Designing a nanobody against translation initiation factor 2 subunit beta

The target was the beta subunit of translation initiation factor 2 from the DPANN group of archaea, or possibly one domain of it. The site combined a helical surface of mixed hydrophobic and charged residues with neighbouring loops.

Target sequence: MDEYEKFLKRAQDKLPKDRLNKDRFVMPKLSSFIEGNKTVIKNIDDIAKTIRRDANHLIKFMAAELASQGVRSGMIITFIGKFPNSLANKKLEKYVVMFVLCPTCKKPDTTIIKIGRISFIKCEACGAKNPIV

Starting nanobody: QVKLQESGGGLVQPGESLTLSCAVSVRLSSIILAGWYRQAPGKQREMVASILSDGSATYLDSVKGRFTVSRDNTKNTVKLQMNSLKPEDTAIYYCNAIEFRRGYRYDYWGQGTQVTVSS

Residues are numbered sequentially along each chain, not by an antibody scheme. All structures and effects on binding were computed, not measured. Each trial mutated the working design, meaning the best nanobody so far, and was compared with it.

Trial 1 combined S56D in CDR2 with R105K in CDR3 and was predicted to improve binding. Like the arginine, Lys105 formed a salt bridge with the target's Asp23, but it also packed against target Phe25 and Leu101 and avoided the like charge of target Lys107. Ser56 had hydrogen-bonded to the target's Lys94, whereas Asp56 had no steady partner in the shifted pose. Both mutations entered the working design.

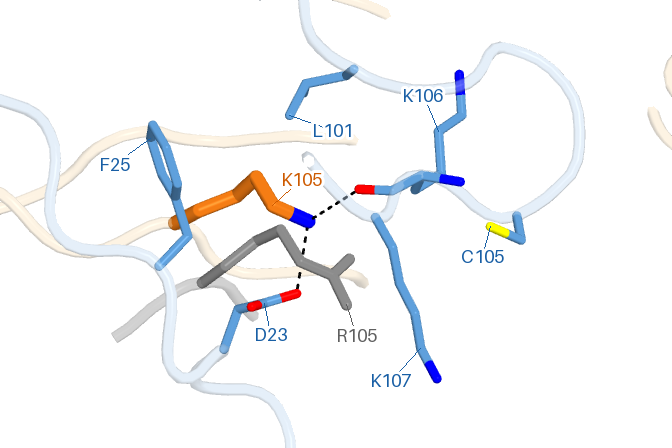
R105K is shown near target Asp23, Phe25, Leu101 and Lys107, with the old side chain gray, the new one orange and the target's residues blue. Dashes in these pictures mark polar contacts in a single prediction; the description keeps to bonds found in a majority of the models.

Trial 2, I98P with F100E in CDR3, ranked far lower. Ile98 had rested against the target's Lys106, and Phe100 against its Phe25, Met27, Glu93 and Val97. The variant could not be placed reliably. Proline may have distorted the loop, or glutamate may have been ill suited to this largely hydrophobic patch.

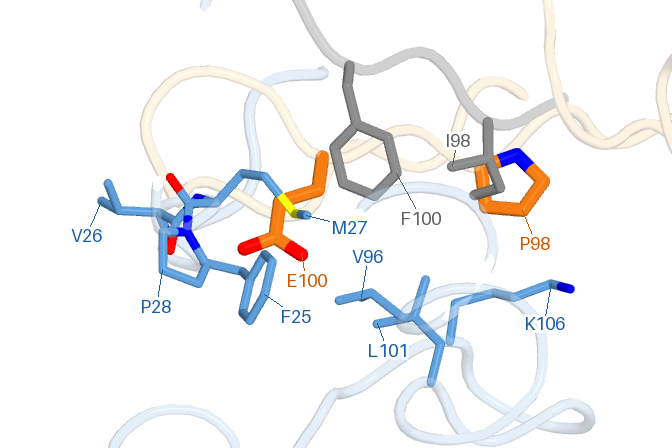
I98P and F100E are laid onto the earlier pose near target Phe25, Met27 and Lys106.

In trial 3, D107Y in CDR3 was predicted to impair binding severely. Asp107 had made a backbone hydrogen bond with the target's Asn21 and lain against its Lys106. No dependable pose emerged for tyrosine, so a poor fit of the large ring was only a possible explanation.

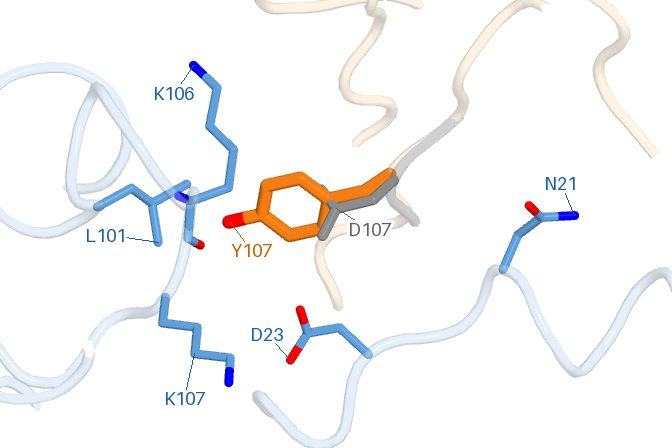
D107Y is laid onto the earlier pose near target Asn21 and Lys106.

Trial 4 brought together L33F in CDR1, D54Y in CDR2 and K105R, and ranked much lower. Leu33 had only grazed the target's Val97 and Lys106, while Asp54 and Lys105 had formed salt bridges with target Lys94 and Asp23, respectively. The new binding mode was uncertain, and no single mutation could be blamed.

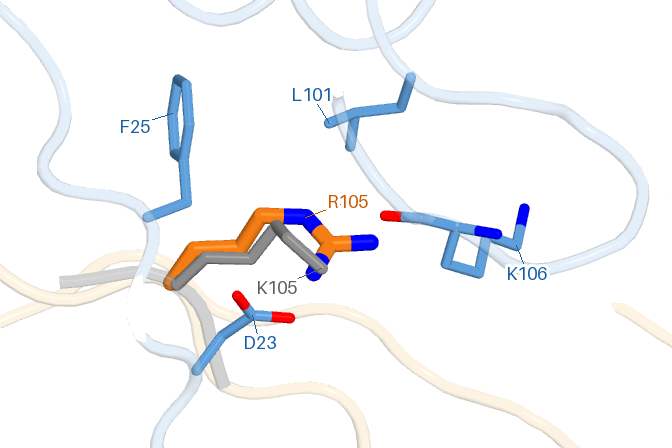
K105R is laid onto the earlier pose near target Asp23, Phe25 and Leu101.

L33Y alone, in trial 5, ranked far below the working design. The variant had no convincing placement on the target, and the faint contacts of Leu33 did not explain so large a loss.

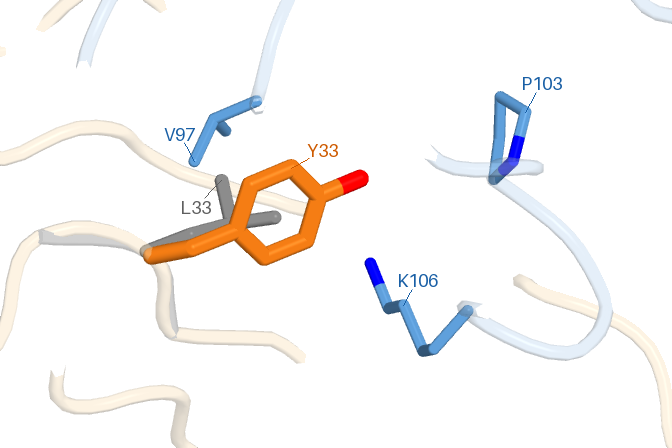
L33Y is laid onto the earlier pose near target Val97, Pro103 and Lys106.

Trial 6 made F100I, which was predicted to impair binding greatly and left the pose unresolved. Isoleucine is also hydrophobic, so the patch around the target's Met27 and Val97 probably favored the size or flat shape of phenylalanine as well as its nonpolar character.

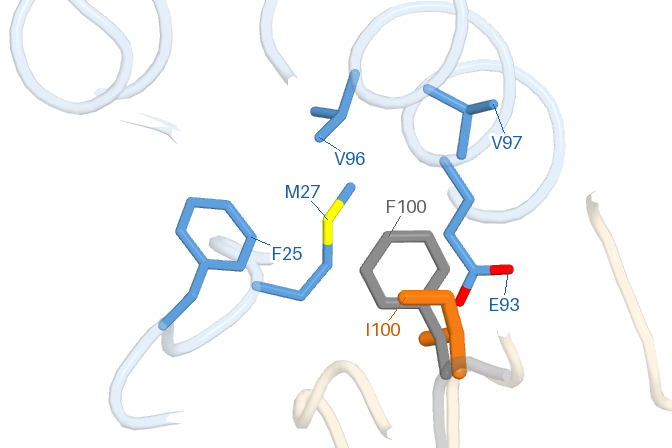
F100I is laid onto the earlier pose near target Phe25, Met27, Glu93 and Val97.

With R102E in CDR3, trial 7 ranked higher. Neither side chain touched the target steadily, but the pose shifted. The binder's Asn96 gained a hydrogen bond to target Lys106, and its Gly103 changed backbone partner from target Met27 to Phe25. The charge reversal may have suited this lysine-rich site at a distance, or altered the loop's shape. Glu102 was carried forward.

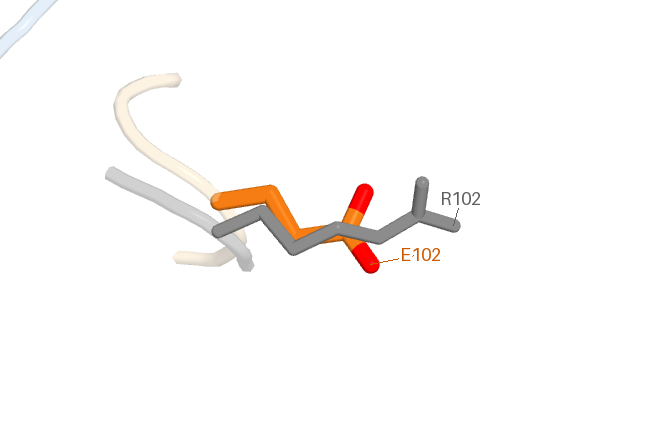
R102E is shown with the old binder laid onto the new pose and no target residue near enough to draw.

Trial 8 introduced Y104E in CDR3 and was predicted to impair binding. Tyr104 had lain along the target's Lys22, Asp23 and Arg24. Glutamate formed a salt bridge with Lys22 but lost the rest of that stretch, and the pose moved. The new charge pair apparently did not replace the ring's broader packing.

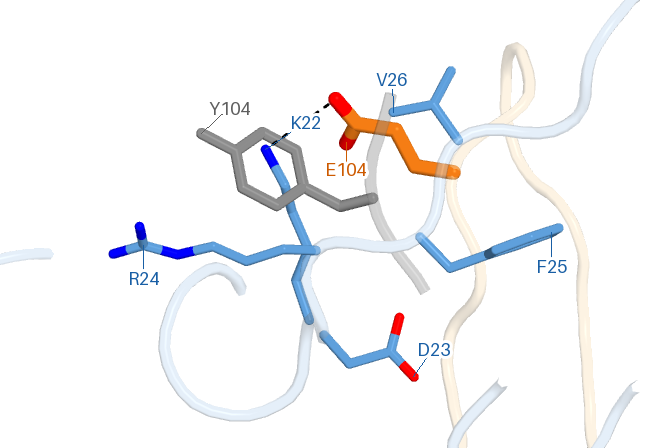
Y104E is shown beside target Lys22, Asp23 and Arg24.

In trial 9, the reversion K105R on its own ranked far lower. Arginine kept the salt bridge and backbone hydrogen bond with the target's Asp23. However, it lay against target Lys107, giving up the packing on target Phe25 and Leu101 and the hydrogen bond to the backbone of target Lys106. With charge unchanged, lysine's slimmer shape was the likely advantage, which suggested that K105R had contributed in trial 1.

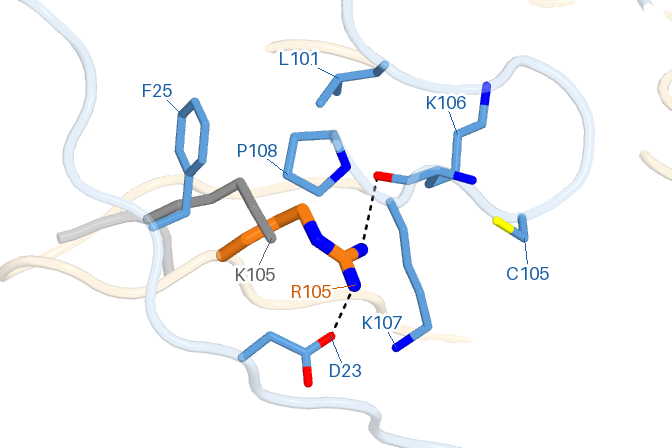
K105R is shown among target Asp23, Phe25, Leu101, Lys106 and Lys107.

D107S, in trial 10, was predicted to impair binding sharply. In the working design, Asp107 now packed against the target's Asn21 and Lys106 and formed a salt bridge with the latter. Serine retained only the backbone bond to Asn21, and the binder's Asn96 also lost its hydrogen bond to that lysine. A small neutral side chain seemed unable to hold the lysine in place.

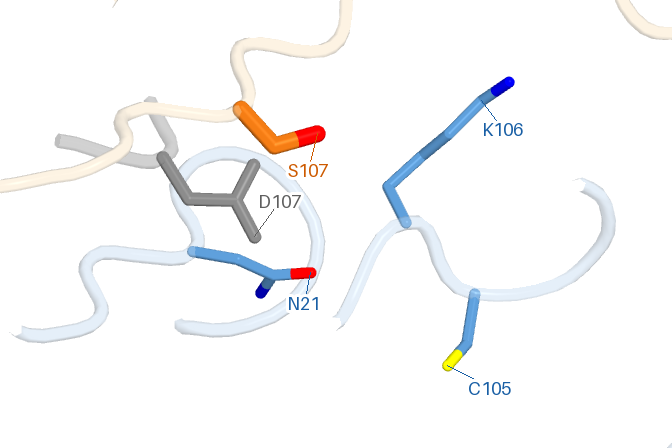
D107S is shown beside target Asn21 and Lys106.

Trial 11 paired I32Y with L33N in CDR1 and ranked much lower. Ile32 had touched the target's Glu93 and Val97, while Tyr32 reached only Glu93. Asn33 still met target Val97, but with a polar amide in place of leucine. Poorer hydrophobic cover of that valine was a plausible cause, through either mutation.

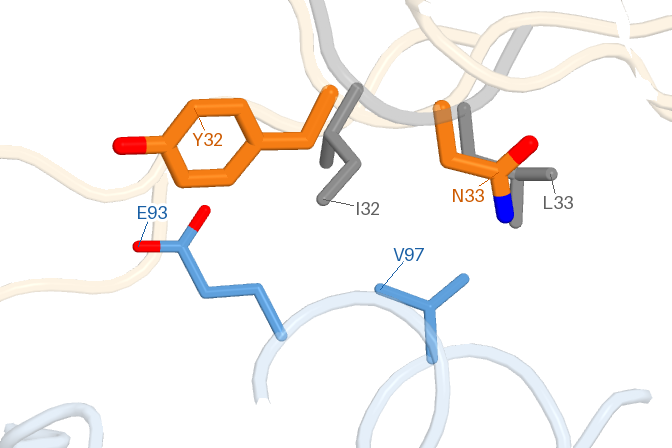
I32Y and L33N are shown beside target Glu93 and Val97.

Trial 12 combined D56S with N96G and D107F in CDR3, and binding was predicted to be strongly impaired. Asp56 had by now acquired a salt bridge to the target's Lys94, which serine only brushed. Gly96 lost the hydrogen bond to target Lys106, and Phe107 kept only the backbone bond to target Asn21. Depriving these lysines of polar partners probably mattered, though the effects could not be separated.

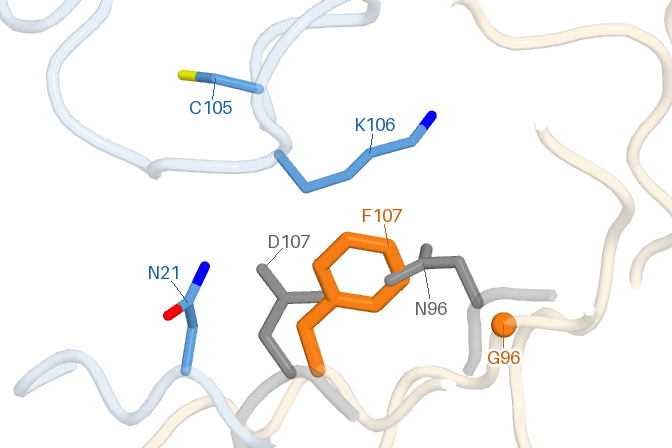
D107F and N96G are shown near target Asn21 and Lys106.

Trial 13, D107N, ranked lower. Asparagine kept the backbone bond to the target's Asn21 and still packed against its Lys106, but that lysine lost both the salt bridge and the hydrogen bond from the binder's Asn96. Since asparagine is close to aspartate in shape, this pointed to a role for charge. The retained packing may explain why it cost less than serine.

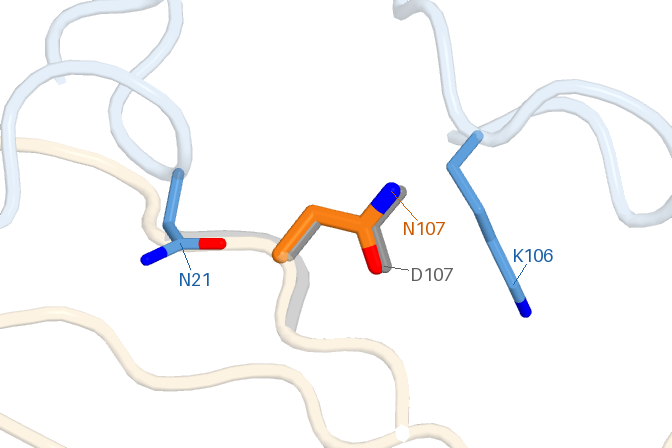
D107N is shown near target Asn21 and Lys106, with the old binder laid onto the new pose.

Trial 14 made L33Y, L52F and Y108A, one in each CDR, and was predicted to improve binding. Tyr33 packed against the target's Val97, and Phe52 against its Lys94, Val97 and Met98, as the leucines had. Ala108 gave up the tyrosine's contact with target Leu20. As the pose shifted, the binder's Asp54 gained a salt bridge to target Lys91 and its Ile98 reached target Val97 and Leu101, although its Ile32 left Val97 and its Asn96 left target Lys106.

Larger rings may have covered the helix better, but no mutation could be credited alone. L33Y had ranked far lower in trial 5, so its effect apparently depended on its surroundings. All three mutations joined the working design.

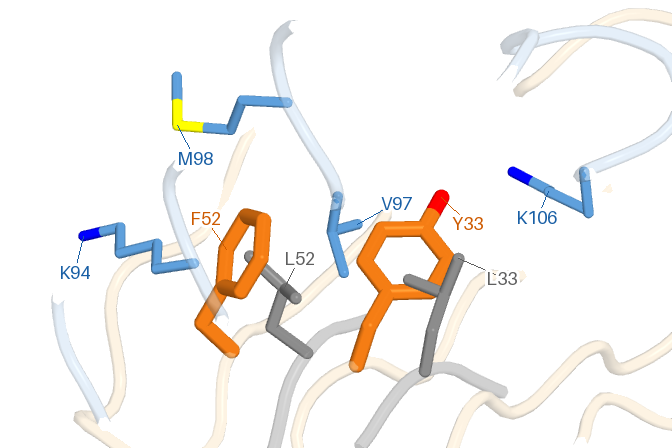
L52F and L33Y are shown near target Lys94, Val97 and Met98.

In trial 15, F52L with G103V and Y104V in CDR3 ranked lower. Leu52 no longer reached the target's Val97, and Val104 lost the tyrosine's contact with target Lys22. Val103 kept the backbone bond to target Met27 and added packing on target Val26. Losing either aromatic ring could have contributed, as could losing glycine's flexibility.

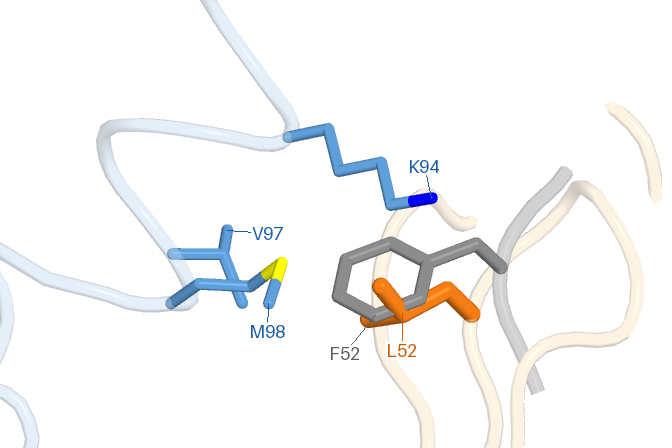
F52L is shown beside target Lys94, Val97 and Met98.

F52Y and F100Y, together in trial 16, were predicted to impair binding severely. Tyr52 kept the same partners as Phe52. Phe100 had packed against the target's Met27, Glu93, Val96 and Val97, and Tyr100 lost the valines. This hinted that a hydroxyl was poorly tolerated at position 100, although Tyr52 could not be excluded.

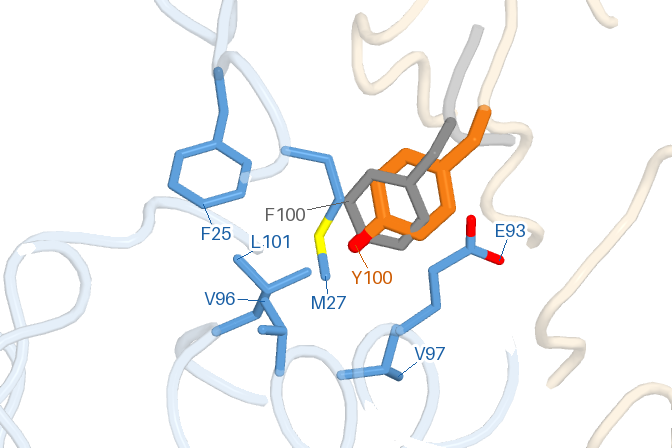
F100Y is shown among target Met27, Glu93, Val96 and Val97.

Trial 17 made F100P and ranked far lower. Proline touched the target's Met27 and Glu93 but fell short of its Val96 and Val97. In the shifted pose, the binder's Ile98 and Lys105 left target Leu101, and its Gly103 lost the backbone bond to target Met27. Phe100 thus seemed both to fill its patch and to position the surrounding loop.

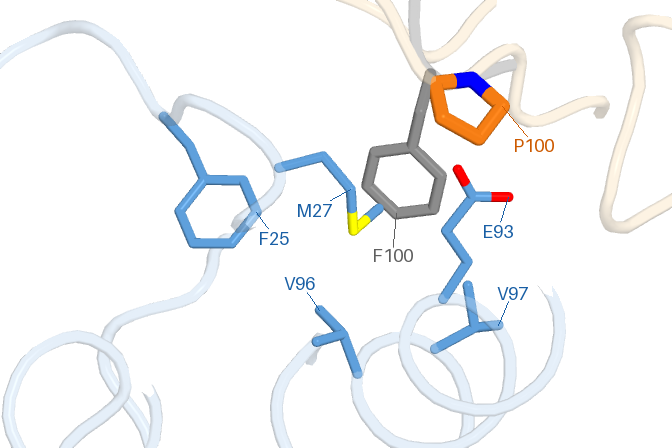
F100P is shown among target Met27, Glu93, Val96 and Val97.

Trial 18 joined S29I in CDR1 with I98R and D107N, and ranked much lower. The nanobody adopted a different pose. Ile98 had packed against the target's Val97 and Leu101, whereas Arg98 hydrogen-bonded to the backbone of target Ser73. Positions 29 and 107 made only glancing contacts before and after. A charge on that hydrophobic patch may have displaced the binder, but I98R was not tested alone.

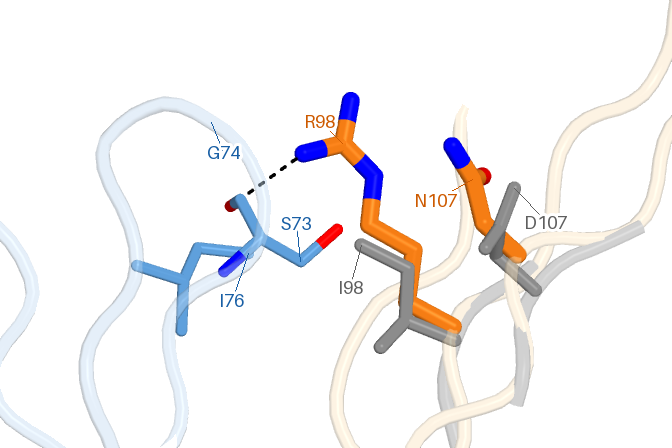
I98R and D107N are shown near target Ser73, Gly74 and Ile76, with the old binder laid onto the new pose.

The best design overall came from trial 14 and carried L33Y, L52F, S56D, R102E, R105K and Y108A. It ranked far higher than the starting nanobody, and its interface was predicted with confidence.

Final nanobody: QVKLQESGGGLVQPGESLTLSCAVSVRLSSIIYAGWYRQAPGKQREMVASIFSDGDATYLDSVKGRFTVSRDNTKNTVKLQMNSLKPEDTAIYYCNAIEFREGYKYDAWGQGTQVTVSS

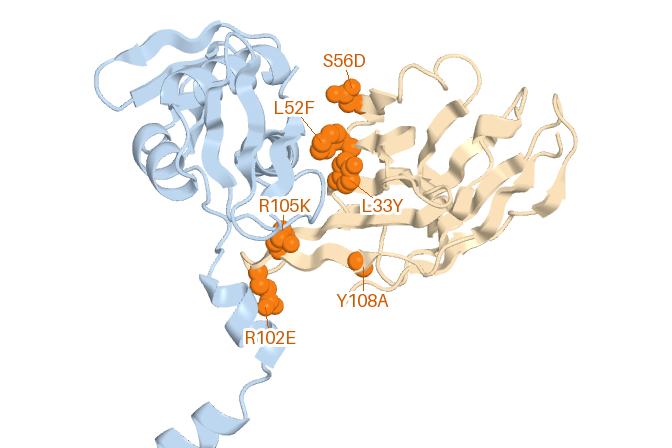
The final complex is shown with the target pale blue, the binder pale orange and the side chains that differ from the start as orange spheres.

The predictions favored a binder that covered the hydrophobic surface around the target's Met27, Val96, Val97, Met98 and Leu101. The binder's Phe100 was the clearest requirement, since every variant replacing it ranked far lower. Its Ile98, Phe52 and Tyr33 completed that cover, though the last two were favored only as part of a combination. Acidic side chains at binder positions 54 and 56 paired with the lysines of the target's helix.

Along the target's loops, the predictions favored lysine over arginine at binder position 105 and tyrosine at 104, with Gly103 supplying a backbone hydrogen bond. Glutamate was preferred to arginine at binder position 102 despite having no steady contact. Aspartate outranked every alternative tried at 107, although it only grazed the target in the final pose. The changes to avoid were smaller or more polar residues at 100, loss of the acid at 107 and, on the weaker evidence of combined mutations, proline or arginine at 98.